The target here is an enoyl-CoA hydratase, and the binder is a 67-residue minibinder, changed by one or two residues at a time. Each variant was compared with the best design so far, the template. Structures and binding outcomes alike were computed, and none of them has been tested in the lab.

Target sequence: MGSIIQGIDGAKALAGQDWGTSNWVEVTQEQVNTFADATGDHQWIHVDVEKAKSGPFGGPIAHGFLTLSLIPVLFHDVVQVEGISMAVNYGLNKVRFPAPVPVGSKLRAQIKNLTVEDVTGGVQVVNQVTIEREGGTKPVCVAEFISRYFA

Starting binder sequence: LERVTQNGVEFEYDPESAKLVALQPGVKVTGPWPYNEGDYQYFLFVYEAQDEDGEDFWGTITFKRKR

The predicted pose of the binder on its target:
């Protein structure tokens, strides 16, 4: 599933296009518990499996920010930019979580380029990242992911 | 009554009844799911809403009171 973009000019050549779709990855309870430990967010809907079964989602769910945090790995599975000196995860624009992520879900990202614009020494790329779950009808995360690539 | 805003959605919460109501149309609120932790009783709510572009999203709000 991975593609290689050659340099700044390669990124410009793909402006406005679909950049591809990642492989599926599973979100496990172990991942969720590790994320809870790392961030301090141990709310019962994420980590208390038995209580979550009787909760609003019928089982434990992943943190929305865990799903967002998967973007770099899912993005790298779709595309790698070569022939550059540096790549920067510069930031995000709008982020939304349209649906929850039940633990055990398989997720993948679809990447669509929105813009490629010049910046000093390189380009700024804004990609819409849509994360979906297998068997779901709504995305679980939609984000505008901002990368900068410098020659 | 308490006025609460989260993610651009306005709510009104009654701590006596543990009832949460959205102050705009198209927002679905479910709850409470009560639970105890330490010296407090908590009330979790889940809501579904739309953003300024009409995109669906969901969230949670939790209130507490001393038990």
């Amino acid at each position: 599933m991975g593609s290689i973009i050659q340099g700044i000019d390669g990124a410009k050549a793909l402006a406005g296009q679909d950049w591809g779709t990642s492989n599926w990855v599973e979100v496990t309870q172990e991942q969720v518990n590790t994320f809870a430990d790392a961030t301090g967010d141990h709310q019962w809907i994420h980590v208390d499996v038995e209580k979550a079964k009787s909760g609003p989602f019928g089982g434990p769910i992943a943190h929305g920010f865990l799903t967002l945090s998967l973007i770099p790995v899912l993005f790298h599975d779709v595309v790698q930019v070569e022939g550059i000196s540096m790549a920067v995860n510069y930031g995000l624009n709008k982020v939304r979580f349209p649906a929850p992520v039940p633990v055990g879900s398989k997720l993948r990202a679809q990447i669509k380029n929105l813009t490629v614009e010049d910046v000093t020494g390189g380009v700024q790329v804004v990609n819409q990242v849509t994360i979906e779950r297998e068997g779901g009808t709504k995305p679980v995360c939609v984000a505008e992911f901002i990368s900068r690539y410098f020659a | 009554l308490e006025r609460v805003t989260q993610n651009g959605v306005e709510f009104e919460y009654d701590p006596e009844s543990a009832k949460l109501v959205a102050l705009q149309p198209g927002v679905k609120v479910t709850g409470p799911w009560p639970y105890n932790e330490g010296d407090y009783q908590y009330f979790l709510f889940v809501y579904e809403a739309q953003d300024e572009d009409g995109e669906d999203f969901w969230g949670t709000i939790t209130f507490k009171r001393k038990r």

In its modelled pose, the starting design laid neighboring β-strands against the target. W33, Y35 and L44 of the binder rested on the target's W44, a helix residue, while W33 and V46 reached the loop around P56 and F57. Binder acids faced target bases: D51 and E52 paired with R96, D51 and D53 with K94, and D56 with K138. On the last strand, the binder's F57 lay against R96, and W58 sat among F57, I61, A99 and P100 of the target, with a backbone hydrogen bond to F97.

The first variant swapped W to V at position 58, in the middle of that last strand. It was predicted to bind about as well as the template, which stayed as it was. The tryptophan's contacts with F57, I61, A99 and P100 disappeared, leaving only the backbone bond to F97. The contacts don't explain why so large a loss cost so little.

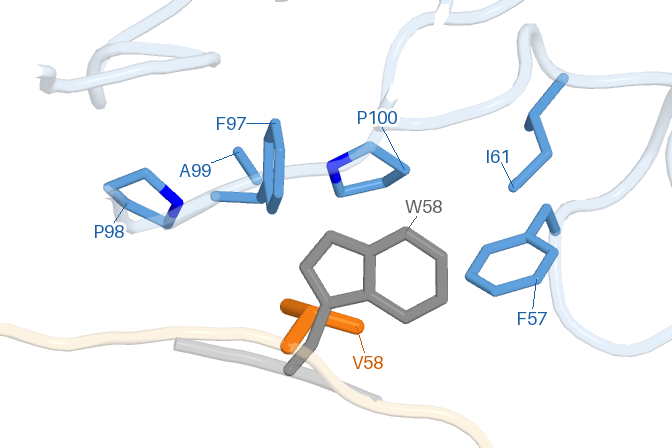
W to V at position 58, with the old side chain in gray, the new one in orange and target residues F57, I61, F97, P98, A99 and P100 in blue. The close-ups each come from a single predicted structure, whose polar contacts are dashed; the discussion ignores those that don't recur across predictions.

The next variant carried two swaps, W to Y at position 33 and F to Y at position 57. It was predicted to bind more weakly, and the template was kept. Y33 still touched W44, G55 and P56, but Y57 lost its packing against R96 and only grazed F97 and P98. D51 also lost its packing on R96. With both swaps made together, neither can be blamed alone.

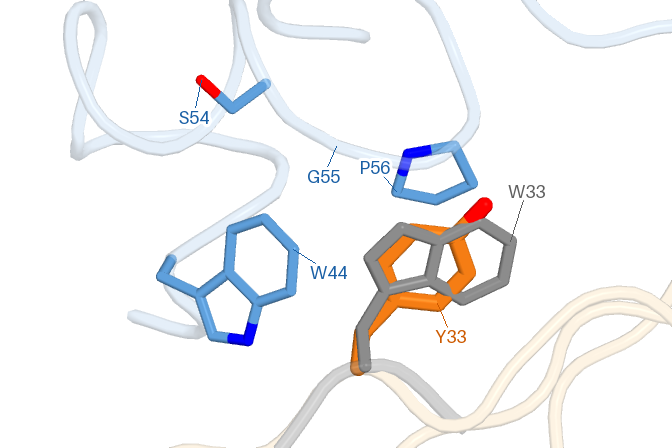
W to Y at position 33, shown with target residues W44, S54, G55 and P56.

Then came L to V at position 44, on the strand facing W44. This swap was predicted to impair binding, so it was dropped. Leucine had packed on W44; the shorter valine made only slight contact with W44 and P56. New salt bridges appeared elsewhere, from the binder's E37 to K51 and E48 to K138, but they did not make up the difference. The likely reason is lost greasy contact with the tryptophan.

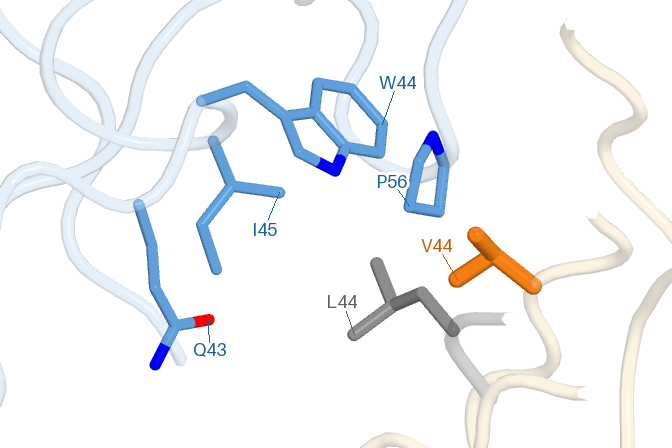
L to V at position 44, shown with target residues Q43, W44, I45 and P56.

Two swaps followed together: Y to D at position 35 and G to D at position 59. The pair was predicted to improve binding and became the new template. Y35 had packed on W44. D35 kept that contact and added a salt bridge to K51, a pairing of opposite charges that may have helped, and the backbone of neighboring P34 gained a hydrogen bond to K51. D59, like the glycine before it, had no steady contact with the target, though its share of the gain can't be separated out.

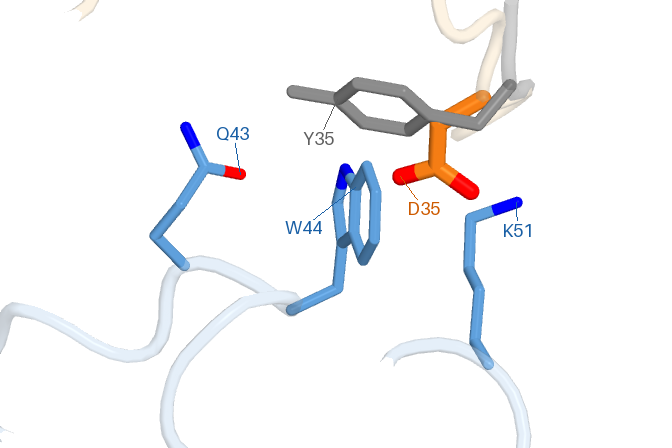
Y to D at position 35, shown with target residues Q43, W44 and K51.

V to L at position 46 added bulk next to the target's P56 and F57. The variant was predicted to bind more weakly, and the template held. L46 touched the same two residues as valine had, but the salt bridge between D35 and K51 was lost. The larger side chain may have fitted less comfortably and disturbed its surroundings.

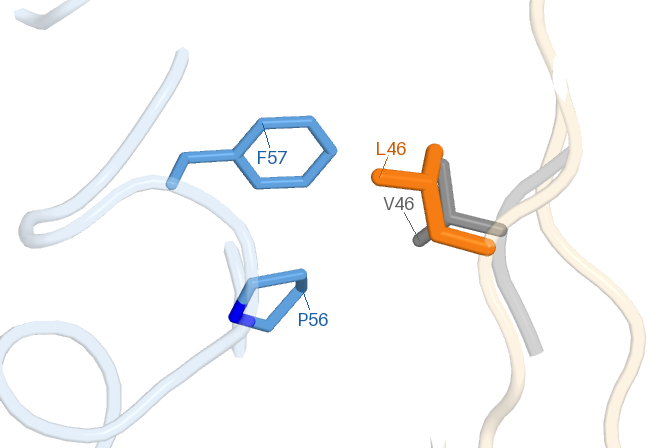
V to L at position 46, shown with target residues P56 and F57.

The next swap was F to V at position 57, beside R96. Binding was predicted to suffer, and the change was not carried forward. Phenylalanine had made only light contact with R96, F97 and P98 in this template, and valine kept even less. Next door, W58 lost both its backbone bond to F97 and its side-chain hydrogen bond to the backbone of A99. An aromatic ring at 57 probably helps hold this strand in place.

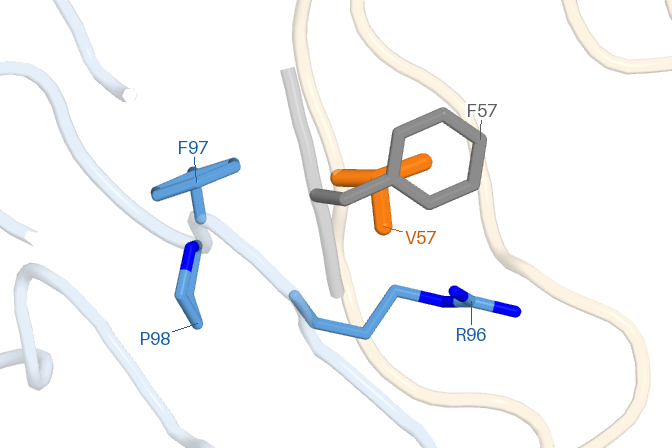
F to V at position 57, shown with target residues R96, F97 and P98.

At position 53, in a binder loop, D was swapped to N. The variant was predicted to bind more weakly than the template, which remained in use. The aspartate had formed a salt bridge with K94, while the asparagine merely brushed against it. The two side chains are close in size, so the missing negative charge is the likely cause.

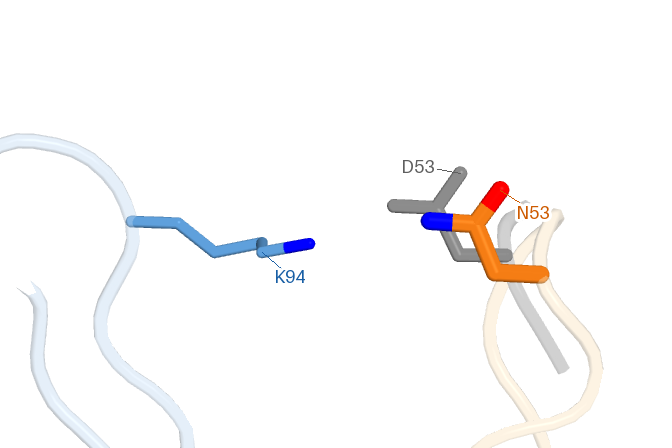
D to N at position 53, shown with target residue K94.

The same position was then swapped from D to K. This too was predicted to impair binding, and D53 stayed. The salt bridge gave way to a lysine placed near the target's own lysine, K94. Two positive charges close together would be expected to repel.

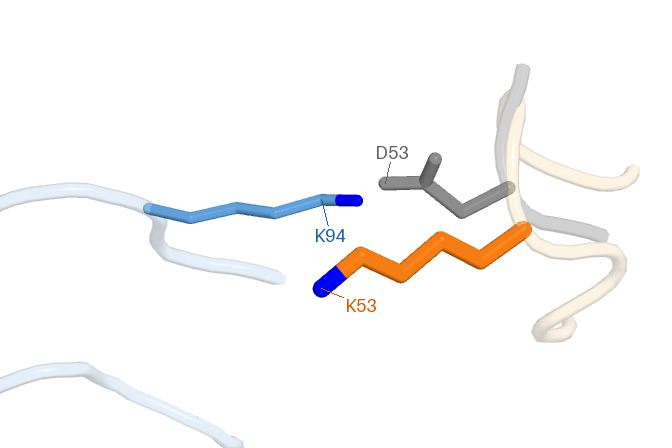
D to K at position 53, shown with target residue K94.

E to L at position 55 exchanged a charged side chain for a greasy one at the start of the last strand. The variant was predicted to bind more tightly, and it became the template. E55 had made only a glancing contact with K94, whereas L55 packed against R96, P98 and V142. Burying a nonpolar side chain there probably gained more than the weakly used charge had offered.

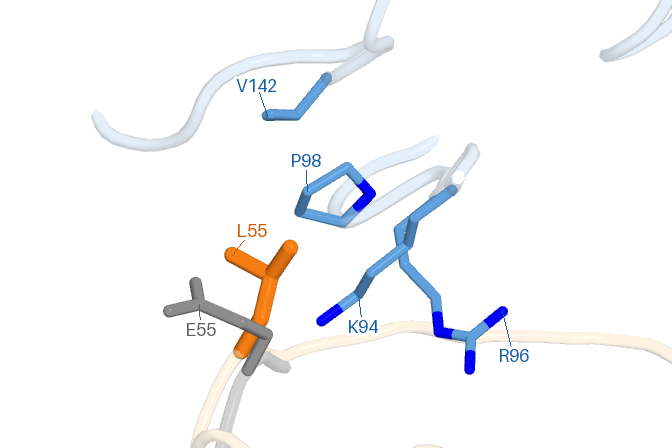
E to L at position 55, shown with target residues K94, R96, P98 and V142.

Position 46 came up again, this time V to S. The variant was predicted to do about as well as the template, so nothing changed. The small, polar serine had little contact with P56 and F57, where valine had packed. Meanwhile W58 gained contact with F97, and the binder's T60 with F57, which may have offset the loss.

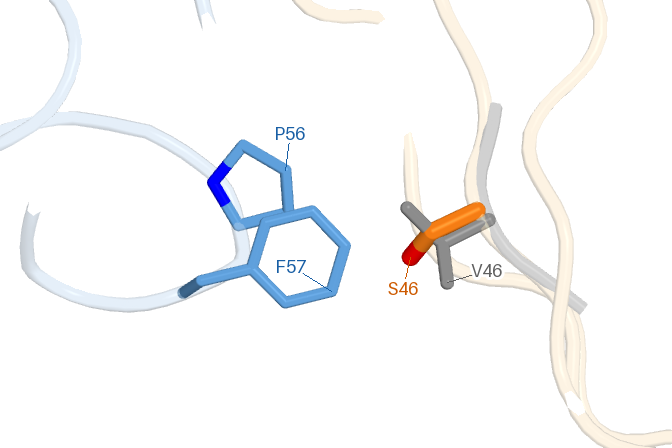
V to S at position 46, shown with target residues P56 and F57.

F to K at position 57 put a positive charge on the strand near R96. It was predicted to bind far more weakly, and was set aside. The packing on R96 vanished, leaving K57 with faint contact to F97 and P98, and W58 lost its backbone bond to F97. A new salt bridge from E52 to K94 did not rescue the design. Losing the ring while adding positive charge to an already basic patch is the likely problem.

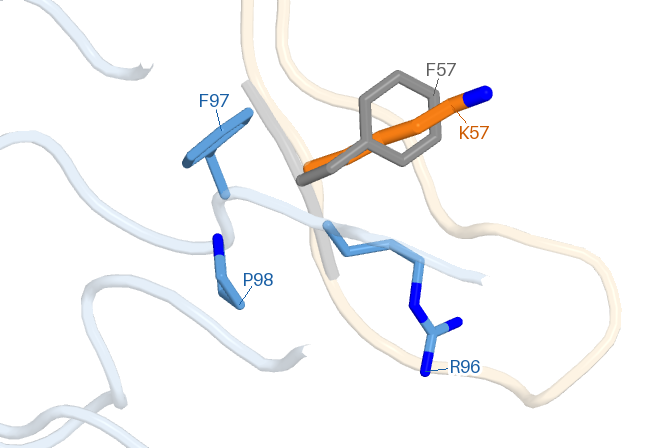
F to K at position 57, shown with target residues R96, F97 and P98.

The next swap was D to Y at position 51, where the aspartate bridged both K94 and R96. Predicted binding was weaker, and the aspartate was retained. Y51 still packed on R96, and its side chain formed a hydrogen bond to the backbone of F97, but both of its salt bridges were gone. D53 turned from K94 to R96, F57 lost its packing on R96, and W58 its backbone bond to F97. A neutral ring seems a poor substitute for a negative charge between two bases.

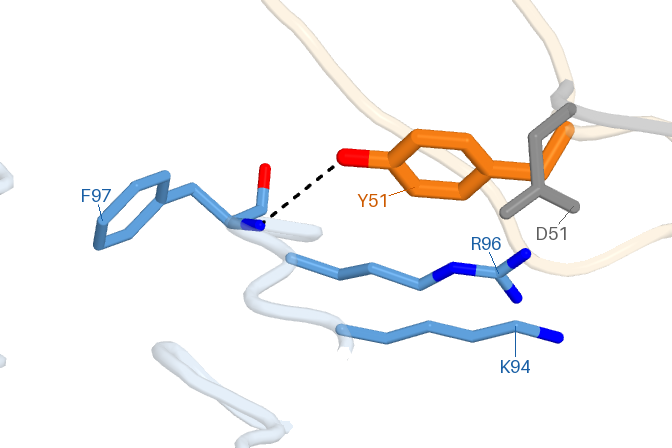
D to Y at position 51, shown with target residues K94, R96 and F97.

W to F at position 58 kept an aromatic ring but made it smaller. This variant was predicted to improve binding and became the template. F58 held on to F57, A99 and P100 as well as the backbone bond to F97, and added side-chain packing on F97. It gave up contact with I61 and a hydrogen bond to the backbone of A99. The smaller ring may simply suit this pocket better.

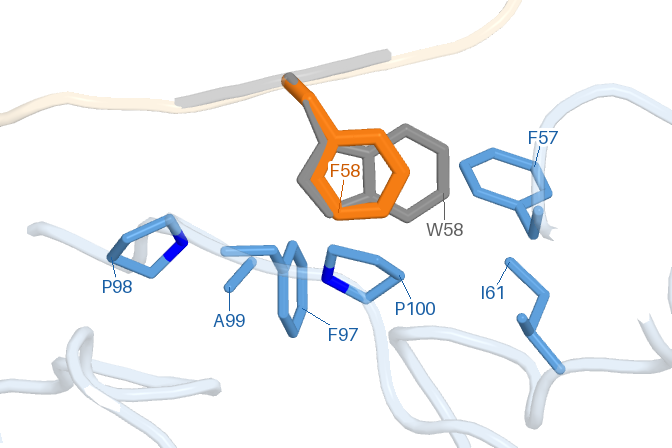
W to F at position 58, shown with target residues F57, I61, F97, P98, A99 and P100.

L to I at position 44 rearranged the side chain without changing its size or greasiness. It was predicted to bind more weakly, and leucine remained. I44 packed on Q43 and W44 just as leucine had, and T60 even gained contact with F57. The listed contacts therefore don't account for the drop; the branched shape of isoleucine may fit less well.

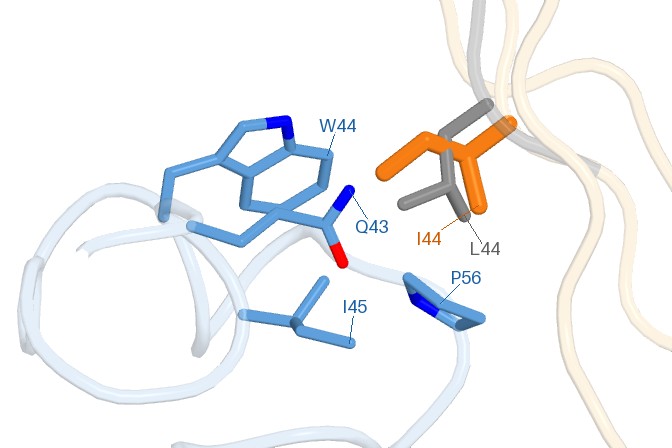
L to I at position 44, shown with target residues Q43, W44, I45 and P56.

Two swaps then came together, D to Y at position 35 and F to W at position 58, restoring the starting residues at both places. The pair was predicted to impair binding, and the template stood. Y35 kept its packing on W44 and K51 and gained a hydrogen bond to Q43, but lost the salt bridge to K51. W58 regained I61 and the bond to the backbone of A99, yet lost its packing on F97. How much each swap contributed is unknown.

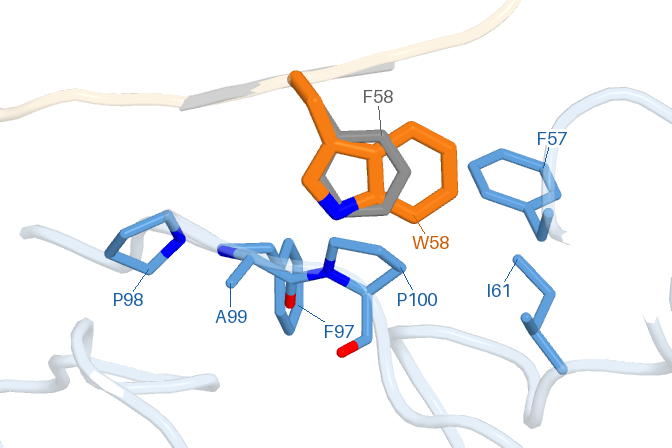
F to W at position 58, shown with target residues F57, I61, F97, P98, A99 and P100.

F to K at position 58 placed a charged chain in the same greasy pocket. Predicted binding fell sharply, and the swap was rejected. K58 kept the backbone bond to F97 but lost all the packing on F57, F97, A99 and P100. A lysine among mostly nonpolar neighbors probably pays for burying its charge without finding a partner.

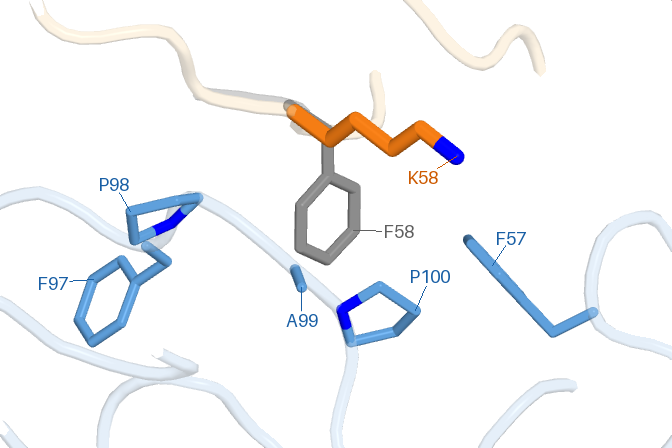
F to K at position 58, shown with target residues F57, F97, P98, A99 and P100.

Another double variant joined L to I at position 44 with D to N at position 51. It was predicted to bind much more weakly, so the template was unchanged. The model gave no reliable placement for this binder, so there are no new contacts to interpret. The second swap removed the charge that had paired with K94 and R96, but the two effects can't be told apart.

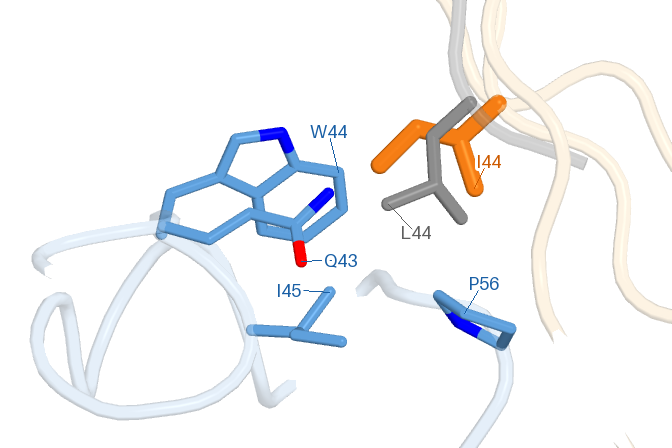
L to I at position 44, shown with target residues Q43, W44, I45 and P56.

W to P at position 33 was paired with D to S at position 53. The result was predicted to be far weaker binding, and neither swap was kept. P33 had no lasting contact with the target, where tryptophan had covered W44, G55 and P56, and D35 lost its packing on W44. S53 replaced the salt bridge to K94 with a hydrogen bond. Both losses could matter, in unknown proportions.

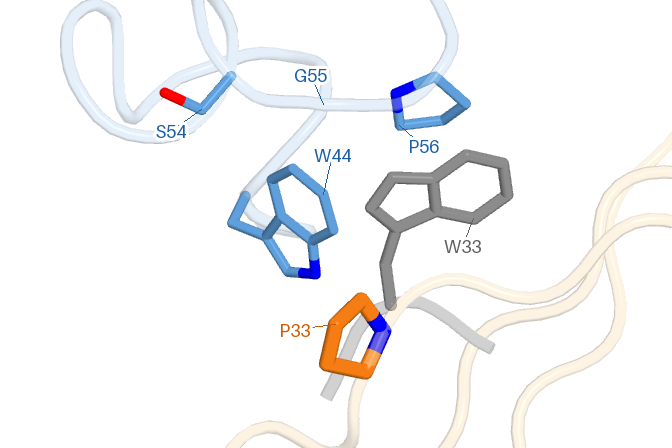
W to P at position 33, shown with target residues W44, S54, G55 and P56.

D to N at position 35 removed the charge facing K51. The variant was predicted to be on a par with the template, which was left alone. N35 still packed on W44 and K51, with a hydrogen bond in place of the salt bridge, and E52 gained a salt bridge to R96. Here a polar side chain seemed able to stand in for a charged one.

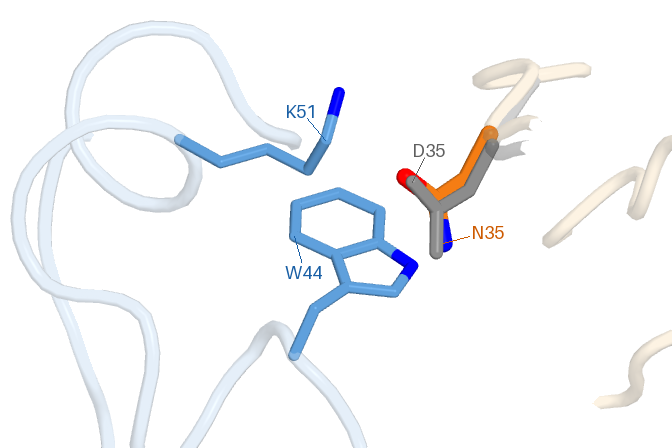
D to N at position 35, shown with target residues W44 and K51.

The best design overall was therefore the template that emerged from W to F at position 58. It differs from the start by Y35D, E55L, W58F and G59D, and is predicted to bind far more tightly than the starting design.

Final binder sequence: LERVTQNGVEFEYDPESAKLVALQPGVKVTGPWPDNEGDYQYFLFVYEAQDEDGLDFFDTITFKRKR

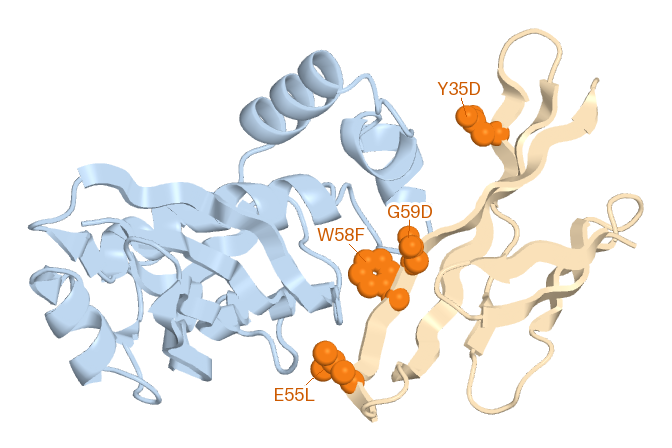
The whole final complex, with the target in pale blue, the binder in pale orange and the side chains that differ from the start as orange spheres.

What does this target seem to want? Around its W44, the predictions favor leucine at 44; both valine and isoleucine did worse there. Tryptophan at 33 covers W44 and P56, though its replacements were tried only alongside other swaps. At 35, next to K51, aspartate or asparagine served about equally well. Position 46, by P56 and F57, tolerated valine or serine but not the larger leucine.

The basic patch of K94 and R96 calls for negative charge. Aspartate at 53 was favored over asparagine and lysine, and aspartate at 51 over tyrosine. D56 pairs with K138, but was never varied. Beside that patch, leucine at 55 does well by packing on R96 and V142, so not every position near a base needs an acid.

On the last strand, phenylalanine is favored at 57, where valine did worse and lysine much worse. At 58, phenylalanine looks best for the pocket of F57, F97, A99 and P100, although valine matched tryptophan in the starting design. The clearest things to avoid are lysine at 57 or 58 and the loss of negative charge at 53.